# Substitutions in a nanobody modelled against cytochrome c

The target, a cytochrome c from Hyphomicrobiales: MSLLLAAGLVSASSASAQTQKEEHEEQKVTLRAIMSHLGAEYLRLTNALLIDDFKALQESAKAIEGHPLPDEIIAAIKDKLGKSFHGFERVDEESHRAAADLARRAAAKDIVGAAKAFGSLAQGCVSCHKQFRATLRPLSD

The starting nanobody (VHH): DVQLVESGGGLVQPGGSLRLSCAASESISGIKLFAWYRQGPGEQRELVAVIWATGSALYADSVKGRFTISRDNAKNMVYLLMSNLRPEDTAVYYCNRNGGKPWGQGTQVTVSS

Predicted starting complex, target first:
């Protein structure tokens, strides 16, 4: 009780300064911000698939396929993963390949083929997160 | 190898606007990503905005809604339109492809009363 109240006064002053500093630093582009942006494209893709909007489906699939990480982010990932970086590259390439296939299926108006490619894309996303999210968490925050 | 030259910086008052330009020495139509970075006094360089070849763009939260990144493949230009500028936006701004190769000279933006 007393420590919390005393820490509250000091923490309020330190928390205010730390909160302003943390907000300033947290407003930079991070791996989390890039992945959240990619997630928004994924949601648009999902909606387009459900309503047979082949134009939107193709556009969203191309956006996901053509969404490379900035080299600074790639370098940080490579530094963190070391030898495991080759596995990251493989899963990333598989996910991009699935997005490319989805875009082709959308252009051909092949909704069943697009749904299969969507499943492959989802598997790639989950596989990457399952294998690497814990190790890369410090870069996300 | 594409060379990028930044320009358009200057001194502006708070609330003002600037458009930064990034001129490429050759065609940029095949380049998948461009980014603007900035480095304030005593700070590390930070990624401010990214534009992908698809036209999709991402912004740091501190500039979202005020800055707009764009690319003009016909003119081999990348732009950063900055509006409602604040003193905290004072920095040297850098344009780069695929983030993090040799940095150019940058262009100074100073926001002061």
């Amino acid at each position: 009780m007393s420590l919390l109240l005393a820490a509250g006064l000091v923490s309020a002053s330190s928390a205010s300064a730390q909160t302003q500093k943390e907000e300033h630093e947290e407003q930079k582009v991070t791996l989390r911000a890039i992945m959240s942006h990619l997630g928004a494209e994924y949601l648009r893709l999902t909606n387009a698939l459900l309503i047979d909007d082949f134009k939107a489906l193709q556009e969203s699939a191309k956006a996901i396929e053509g969404h490379p990480l900035p080299d600074e982010i790639i370098a940080a990932i490579k530094d963190k993963l070391g030898k495991s970086f080759h596995g990251f590259e493989r899963v990333d390439e598989e996910s991009h390949r699935a997005a490319a296939d989805l875009a082709r299926r959308a252009a051909a108006k092949d909704i069943v083929g697009a749904a299969k490619a969507f499943g492959s894309l989802a598997q790639g996303c989950v596989s990457c997160h399952k294998q690497f999210r814990a190790t890369l968490r410090p870069l996300s925050d | 190898d594409v060379q990028l030259v930044e320009s358009g910086g200057g001194l502006v008052q708070p609330g003002g606007s600037l458009r930064l330009s990034c001129a490429a020495s050759e065609s940029i139509s095949g380049i998948k990503l461009f980014a603007w970075y900035r480095q304030g006094p005593g700070e590390q360089r930070e990624l401010v905005a990214v534009i992908w070849a698809t036209g999709s763009a991402l912004y740091a939260d501190s500039v979202k809604g005020r800055f707009t990144i764009s690319r003009d493949n016909a003119k081999n230009m990348v732009y950063l339109l900055m509006s409602n500028l604040r003193p905290e936006d004072t920095a040297v701004y850098y344009c780069n492809r695929n983030g993090g190769k040799p940095w150019g000279q940058g262009t100074q933006v100073t926001v002061s009363s």

Residues are numbered sequentially along each chain, not by an antibody scheme. All structures and binding outcomes here come from computational prediction, not from experiment.

The site spans two stretches of the target: a loop around Val29 that leads into a helix bearing Ala33, Ile34 and His37, and a segment from Ala63 through Pro68 and Pro70 to Asp71. The binder's CDR1 rests on the prolines, CDR2 reaches across both stretches, CDR3 meets Asp71, and framework residues lie along the Val29 loop. Each trial alters the template, meaning the best design so far.

## Trial 1

Changing Asn98 to Gly and Gly100 to Lys, both in CDR3, gives a better predicted binder. Gly98 gives up the asparagine's side-chain contacts with target Asp71 but keeps the backbone hydrogen bond. Lys100, at a position that had no steady contact, lies against Asp71 and forms a salt bridge. Binder Tyr37 also gains a hydrogen bond to target Glu72. A positive charge plausibly suits this acidic patch, though the two effects cannot be separated. Both substitutions enter the template.

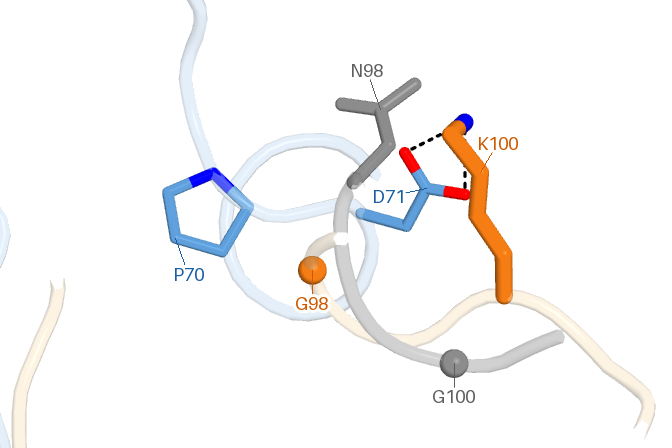
Asn98 to Gly and Gly100 to Lys near target Pro70 and Asp71, with the old binder laid onto the new pose (old side chains gray, new ones orange, target residues blue). Each close-up shows one of several predicted models, with close polar atoms joined by dashes; a bond that most other predictions lack is treated as absent in the text.

## Trial 2

With Trp52 to Tyr and Thr54 to Ser in CDR2, predicted affinity is lower. Trp52 packs against target His37, His67 and Pro68 and hydrogen bonds to the Pro68 backbone. Tyrosine hydrogen bonds to His67 instead and no longer reaches His37, while Ser54 loses the threonine's contact with target Ala63. The smaller side chains probably cover less of the surface, and new framework contacts with target Lys28 and Val29 do not compensate.

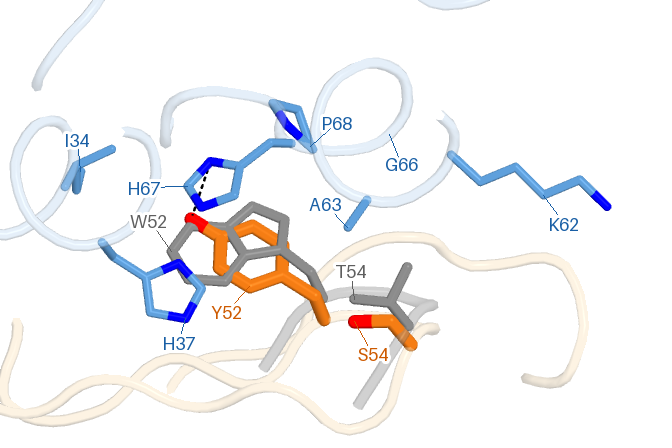
Trp52 to Tyr and Thr54 to Ser, with target His37, Ala63, His67 and Pro68.

## Trial 3

Gly98 to Leu scores far below the template, and the model cannot place the binder reliably. Gly98 meets target Asp71 through its backbone alone. A branched, nonpolar side chain may fit badly beside this acidic residue, where the polar asparagine was accommodated.

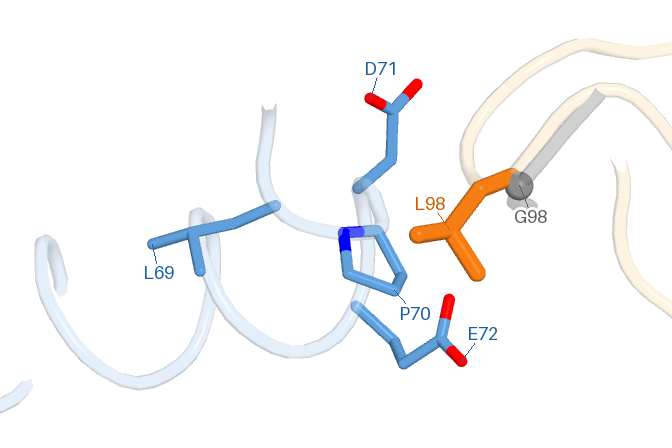
Gly98 to Leu laid onto the template's pose, near target Pro70, Asp71 and Glu72.

## Trial 4

Trp52 to His, together with Tyr59 to Met, is predicted to diminish binding sharply. No dependable complex emerges. Histidine's small ring is unlikely to span target His37, His67 and Pro68 as tryptophan does. Binder Tyr59 only grazes target Val29, so suspicion falls on position 52, although the pair does not prove it.

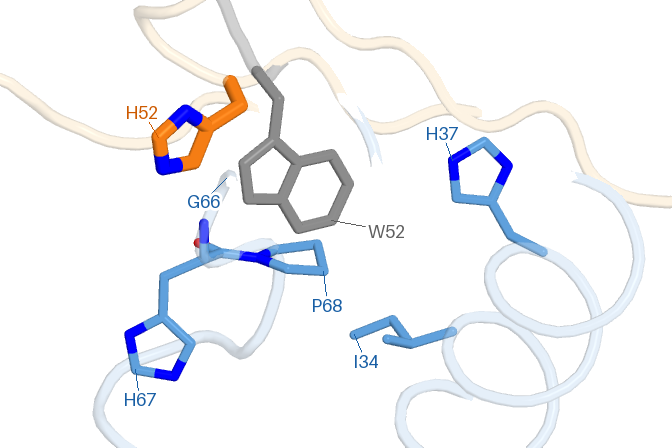
Trp52 to His, with target His37, His67 and Pro68.

## Trial 5

Computed binding goes down with Gly99 to Ser. Neither residue makes much contact with the target, but the neighbouring binder Lys100 loses its salt bridge and packing with target Asp71, making a backbone hydrogen bond instead. Glycine's flexibility may let CDR3 aim the lysine at the carboxylate.

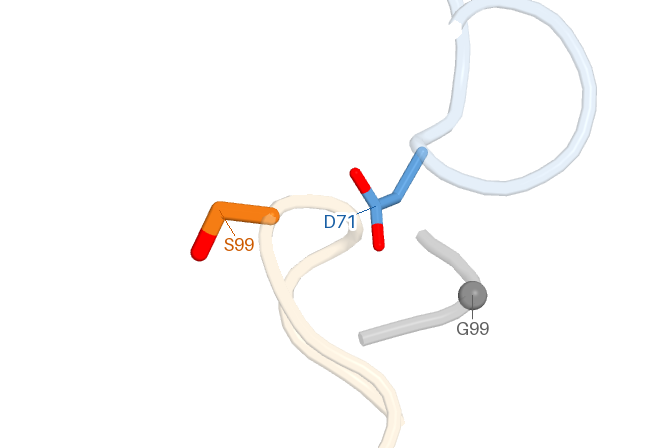
Gly99 to Ser near target Asp71, with the old binder laid onto the new pose.

## Trial 6

Combining Ser56 to Thr with Lys100 to Phe makes a much poorer predicted binder, whose position on the target is uncertain. In the template, Ser56 hydrogen bonds to target His37 and Lys100 pairs with target Asp71. Threonine retains a hydroxyl, but phenylalanine cannot form a salt bridge, so the lost charge is a plausible contributor.

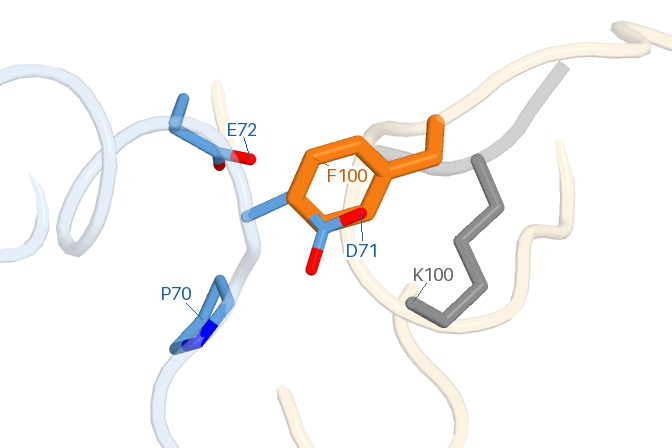
Lys100 to Phe laid onto the template's pose, near target Pro70, Asp71 and Glu72.

## Trial 7

Leu58 to Arg, in CDR2, sends predicted affinity far lower. The leucine sits against Ala33 and Ile34 on the target helix, whereas the arginine variant finds no convincing placement. A long, charged side chain is probably a poor match for this close-packed, nonpolar spot.

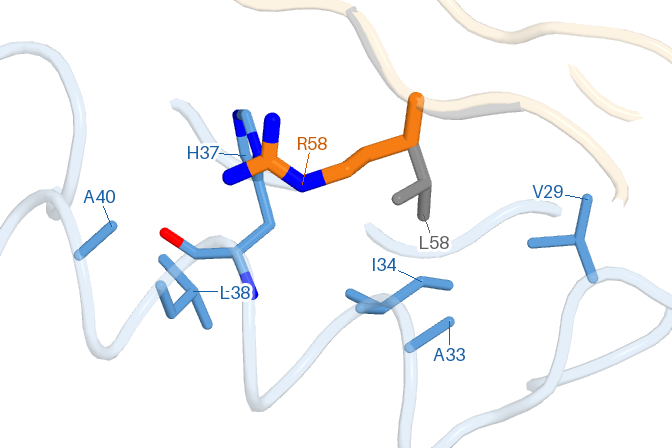
Leu58 to Arg laid onto the template's pose, near target Val29, Ala33, Ile34 and His37.

## Trial 8

The variant with Trp52 to Tyr and Gly98 to Gln scores far below the template. The model gives no trustworthy arrangement from which to read new contacts. The pair shrinks the ring against target His67 and Pro68 and adds bulk beside the backbone bond to target Asp71, so both regions may suffer.

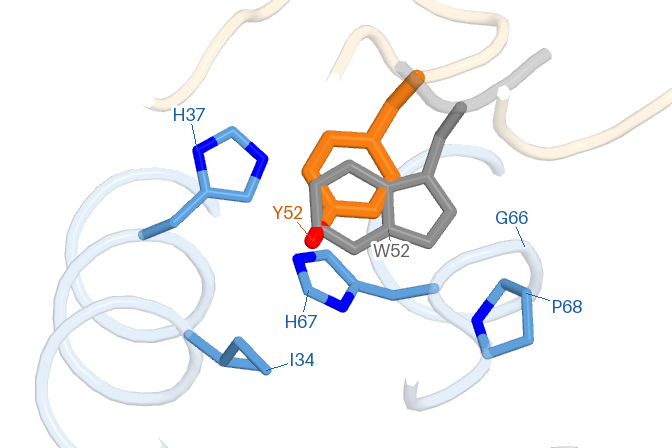
Trp52 to Tyr, with target Ile34, His37, His67 and Pro68.

## Trial 9

Gly98 to Arg with Lys100 to Thr makes computed binding go down steeply, leaving the binding mode unresolved. CDR3 still carries a positive charge, but no longer at the position that pairs with target Asp71. This suggests that overall charge is not enough, although arginine's bulk at position 98 could also explain the result.

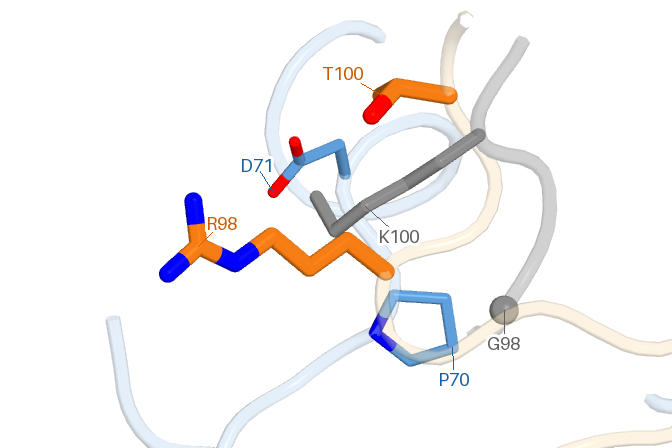
Gly98 to Arg and Lys100 to Thr, with target Pro70 and Asp71.

## Trial 10

Trp52 to Tyr plus Gly99 to Ser yields a far poorer predicted binder, with no reliable docked structure. Ser99 alone cost the salt bridge to target Asp71 in trial 5, and Tyr52 lost touch with target His37 in trial 2. The drop exceeds that from Ser99 alone, so the tyrosine appears to add a penalty of its own.

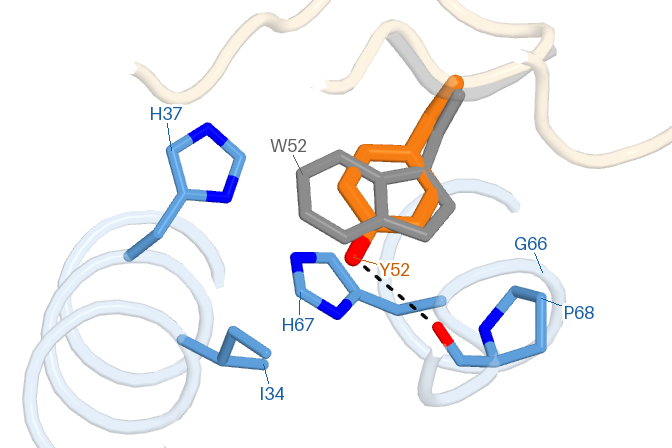
Trp52 to Tyr, shown with target His37, Gly66, His67 and Pro68.

## Trial 11

Predicted affinity is much lower for Trp52 to Leu combined with Lys100 to His, and the model does not settle on a complex. Leucine lacks the broad ring and the NH group that tryptophan offers target Pro68. Histidine is shorter than lysine and mostly neutral, making it a doubtful partner for target Asp71. Either loss could matter.

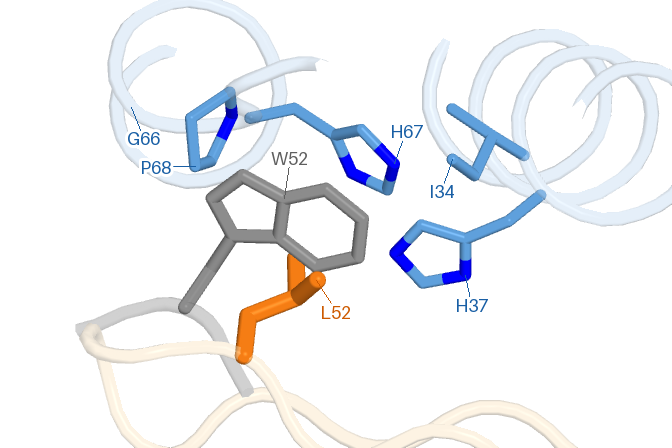
Trp52 to Leu, with target His37, His67 and Pro68.

## Trial 12

Ser56 to Gly and Tyr59 to Glu, both in CDR2, are together predicted to boost binding greatly. The local contacts do not explain this: Gly56 loses the serine's hydrogen bond to target His37, and Glu59, like the tyrosine, only brushes target Val29. Elsewhere, binder Trp52 now reaches target Ile34, binder Leu47 forms a backbone hydrogen bond with Val29, and binder Glu46 meets target Lys28. CDR2 may be seating more closely, though neither substitution can be credited alone. Both join the template.

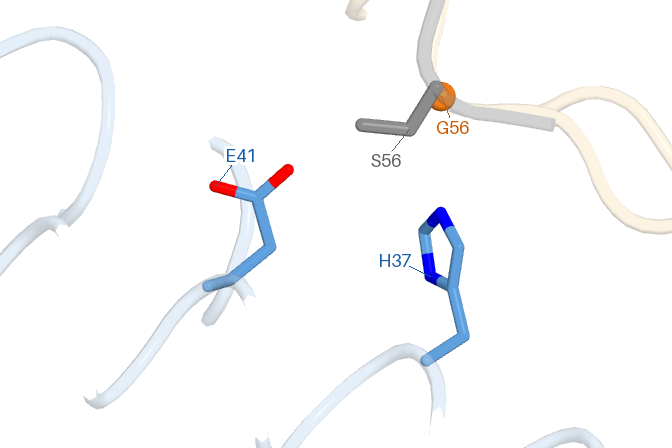
Ser56 to Gly, with target His37 and Glu41.

## Trial 13

Val50 to Pro with Leu58 to Ile scores below the new template. Pro50 gains packing against target Val29, while Ile58 trades Val29 for target His37 and stays on Ala33 and Ile34. Binder Leu47 loses its backbone bond to Val29, and binder Glu46 and Ala60 lose contacts with the same loop. Proline may distort the binder strand and unsettle this edge, but the isoleucine could share responsibility.

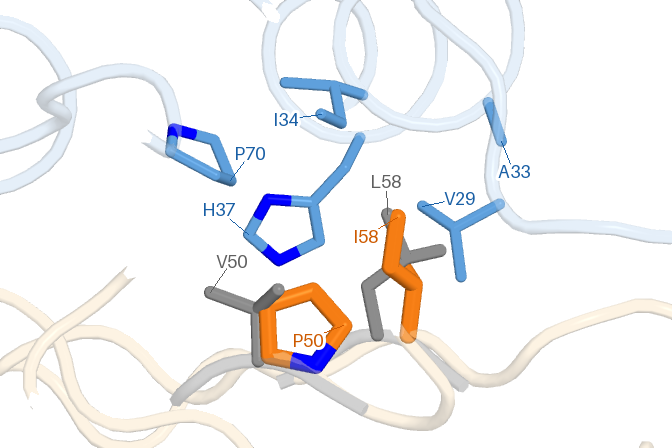
Val50 to Pro and Leu58 to Ile, with target Val29, Ala33, Ile34 and His37.

## Trial 14

Computed binding goes far down with Gly98 to Ala and Lys100 to Asp. Ala98 keeps the backbone bond to target Asp71 and adds contact with target Pro70. Asp100, however, puts a negative charge close to Asp71 where the salt bridge was, and binder Leu47 loses its backbone bond to target Val29. Repulsion seems the likeliest cause, though the alanine is not tested separately.

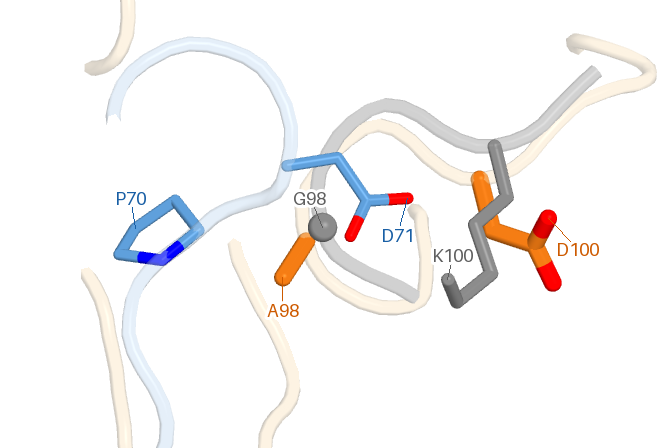
Gly98 to Ala and Lys100 to Asp, with target Pro70 and Asp71.

## Trial 15

On its own, Leu58 to Val makes a better predicted binder. Valine keeps the contacts with target Val29 and Ala33 and exchanges Ile34 for His37. Binder Ser62 gains a hydrogen bond to target Gln27, while binder Glu46 leaves target Lys28 and binder Lys100 holds its salt bridge with less packing. The shorter nonpolar side chain may sit more comfortably against the helix. Val58 is carried into the template.

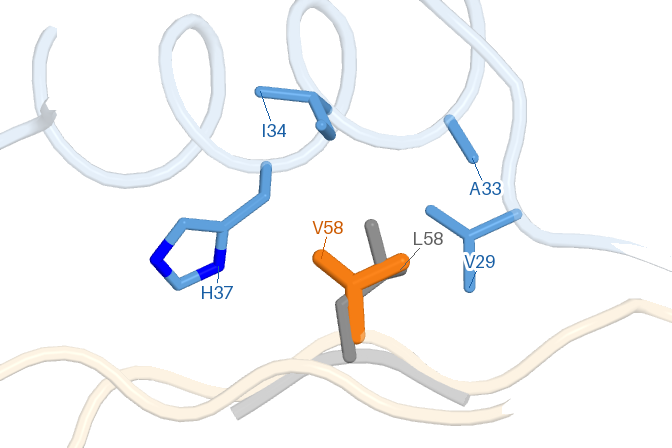
Leu58 to Val, with target Val29, Ala33, Ile34 and His37.

## Trial 16

Thr54 to Lys and Gly99 to Ala are jointly predicted to diminish binding. Thr54 rests on target Lys62 and Ala63, whereas Lys54 touches only Lys62, a residue of like charge. Ala99 makes little contact, but binder Lys100 loses its salt bridge to target Asp71, as it did with Ser99. These losses apparently outweigh a new hydrogen bond from the backbone of binder Gly55 to target His37.

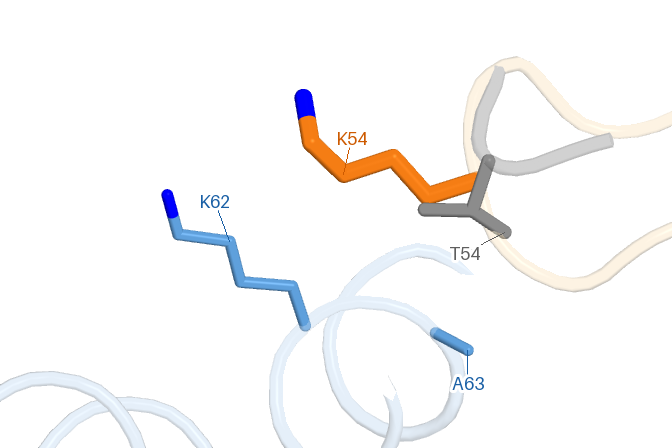
Thr54 to Lys, with target Lys62 and Ala63.

## Trial 17

With Val58 to Phe, predicted affinity is far lower, and the binder has no well-defined placement. Valine fits against target Val29, Ala33 and His37. Phenylalanine is also nonpolar, so its size and rigid shape are the probable obstacles, a reading that would also fit the result with bulky arginine.

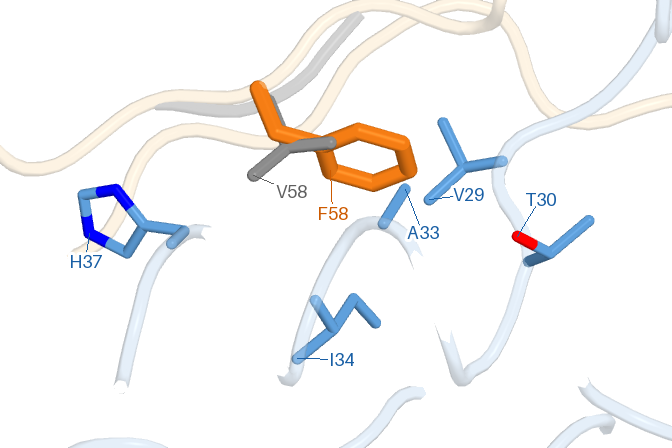
Val58 to Phe laid onto the template's pose, near target Val29, Ala33, Ile34 and His37.

## Trial 18

Val50 to Met scores about level with the template. Valine only skims target Val29 and Pro70, while the longer methionine packs against target Ile34 and Pro70. There seems to be room here, but the added contact brings no clear predicted gain, and Val50 stays.

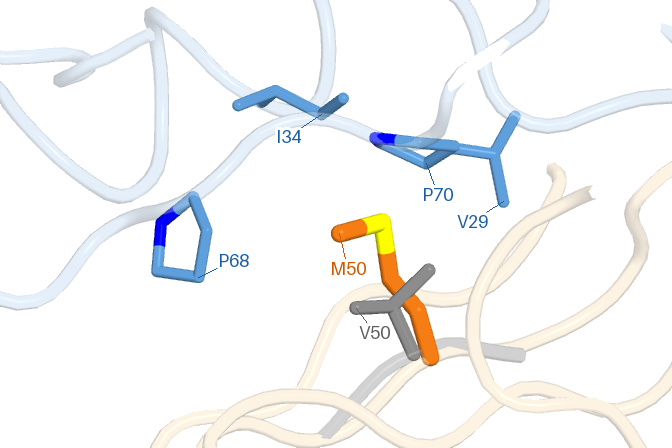
Val50 to Met, with target Val29, Ile34, Pro68 and Pro70.

## The final design and what the target favors

The best design comes from trial 15 and carries Ser56 to Gly, Leu58 to Val, Tyr59 to Glu, Asn98 to Gly and Gly100 to Lys. It is a far better predicted binder than the starting nanobody, and its interface is modelled with confidence.

Its sequence: DVQLVESGGGLVQPGGSLRLSCAASESISGIKLFAWYRQGPGEQRELVAVIWATGGAVEADSVKGRFTISRDNAKNMVYLLMSNLRPEDTAVYYCNRGGKKPWGQGTQVTVSS

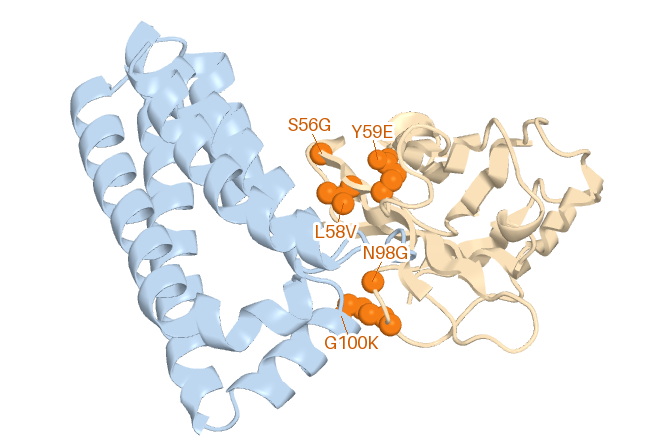
The final complex, with the target pale blue, the binder pale orange and the side chains that differ from the start as orange spheres.

At the centre of the site, the predictions favor tryptophan at binder position 52, covering target Ile34, His37, His67 and Pro68 and hydrogen bonding to the Pro68 backbone. Every variant with a smaller residue there scores lower, though each carries a second substitution. Position 58 does best with a compact nonpolar side chain against target Val29, Ala33 and His37, with valine ahead of leucine. Thr54 is preferred beside target Lys62 and Ala63, and Gly56 and Glu59 are favored as a pair.

At the acidic patch, the predictions favor Lys100 opposite target Asp71, preceded by Gly98 for the backbone bond and Gly99, which appears to help position the lysine. Binder Tyr37 adds a hydrogen bond to target Glu72. Other contacts stand untested by substitution: binder Lys32 and Leu33 on target Pro68, and binder Leu47 and Ala60 to Ser62 along the target loop from Glu25 to Val29.

The predictions argue against bulk at binder positions 58 and 98, replacing Gly99, and removing or reversing the charge at position 100. Position 50 accepts methionine without a computed benefit, so extra contact alone does not make a better predicted binder.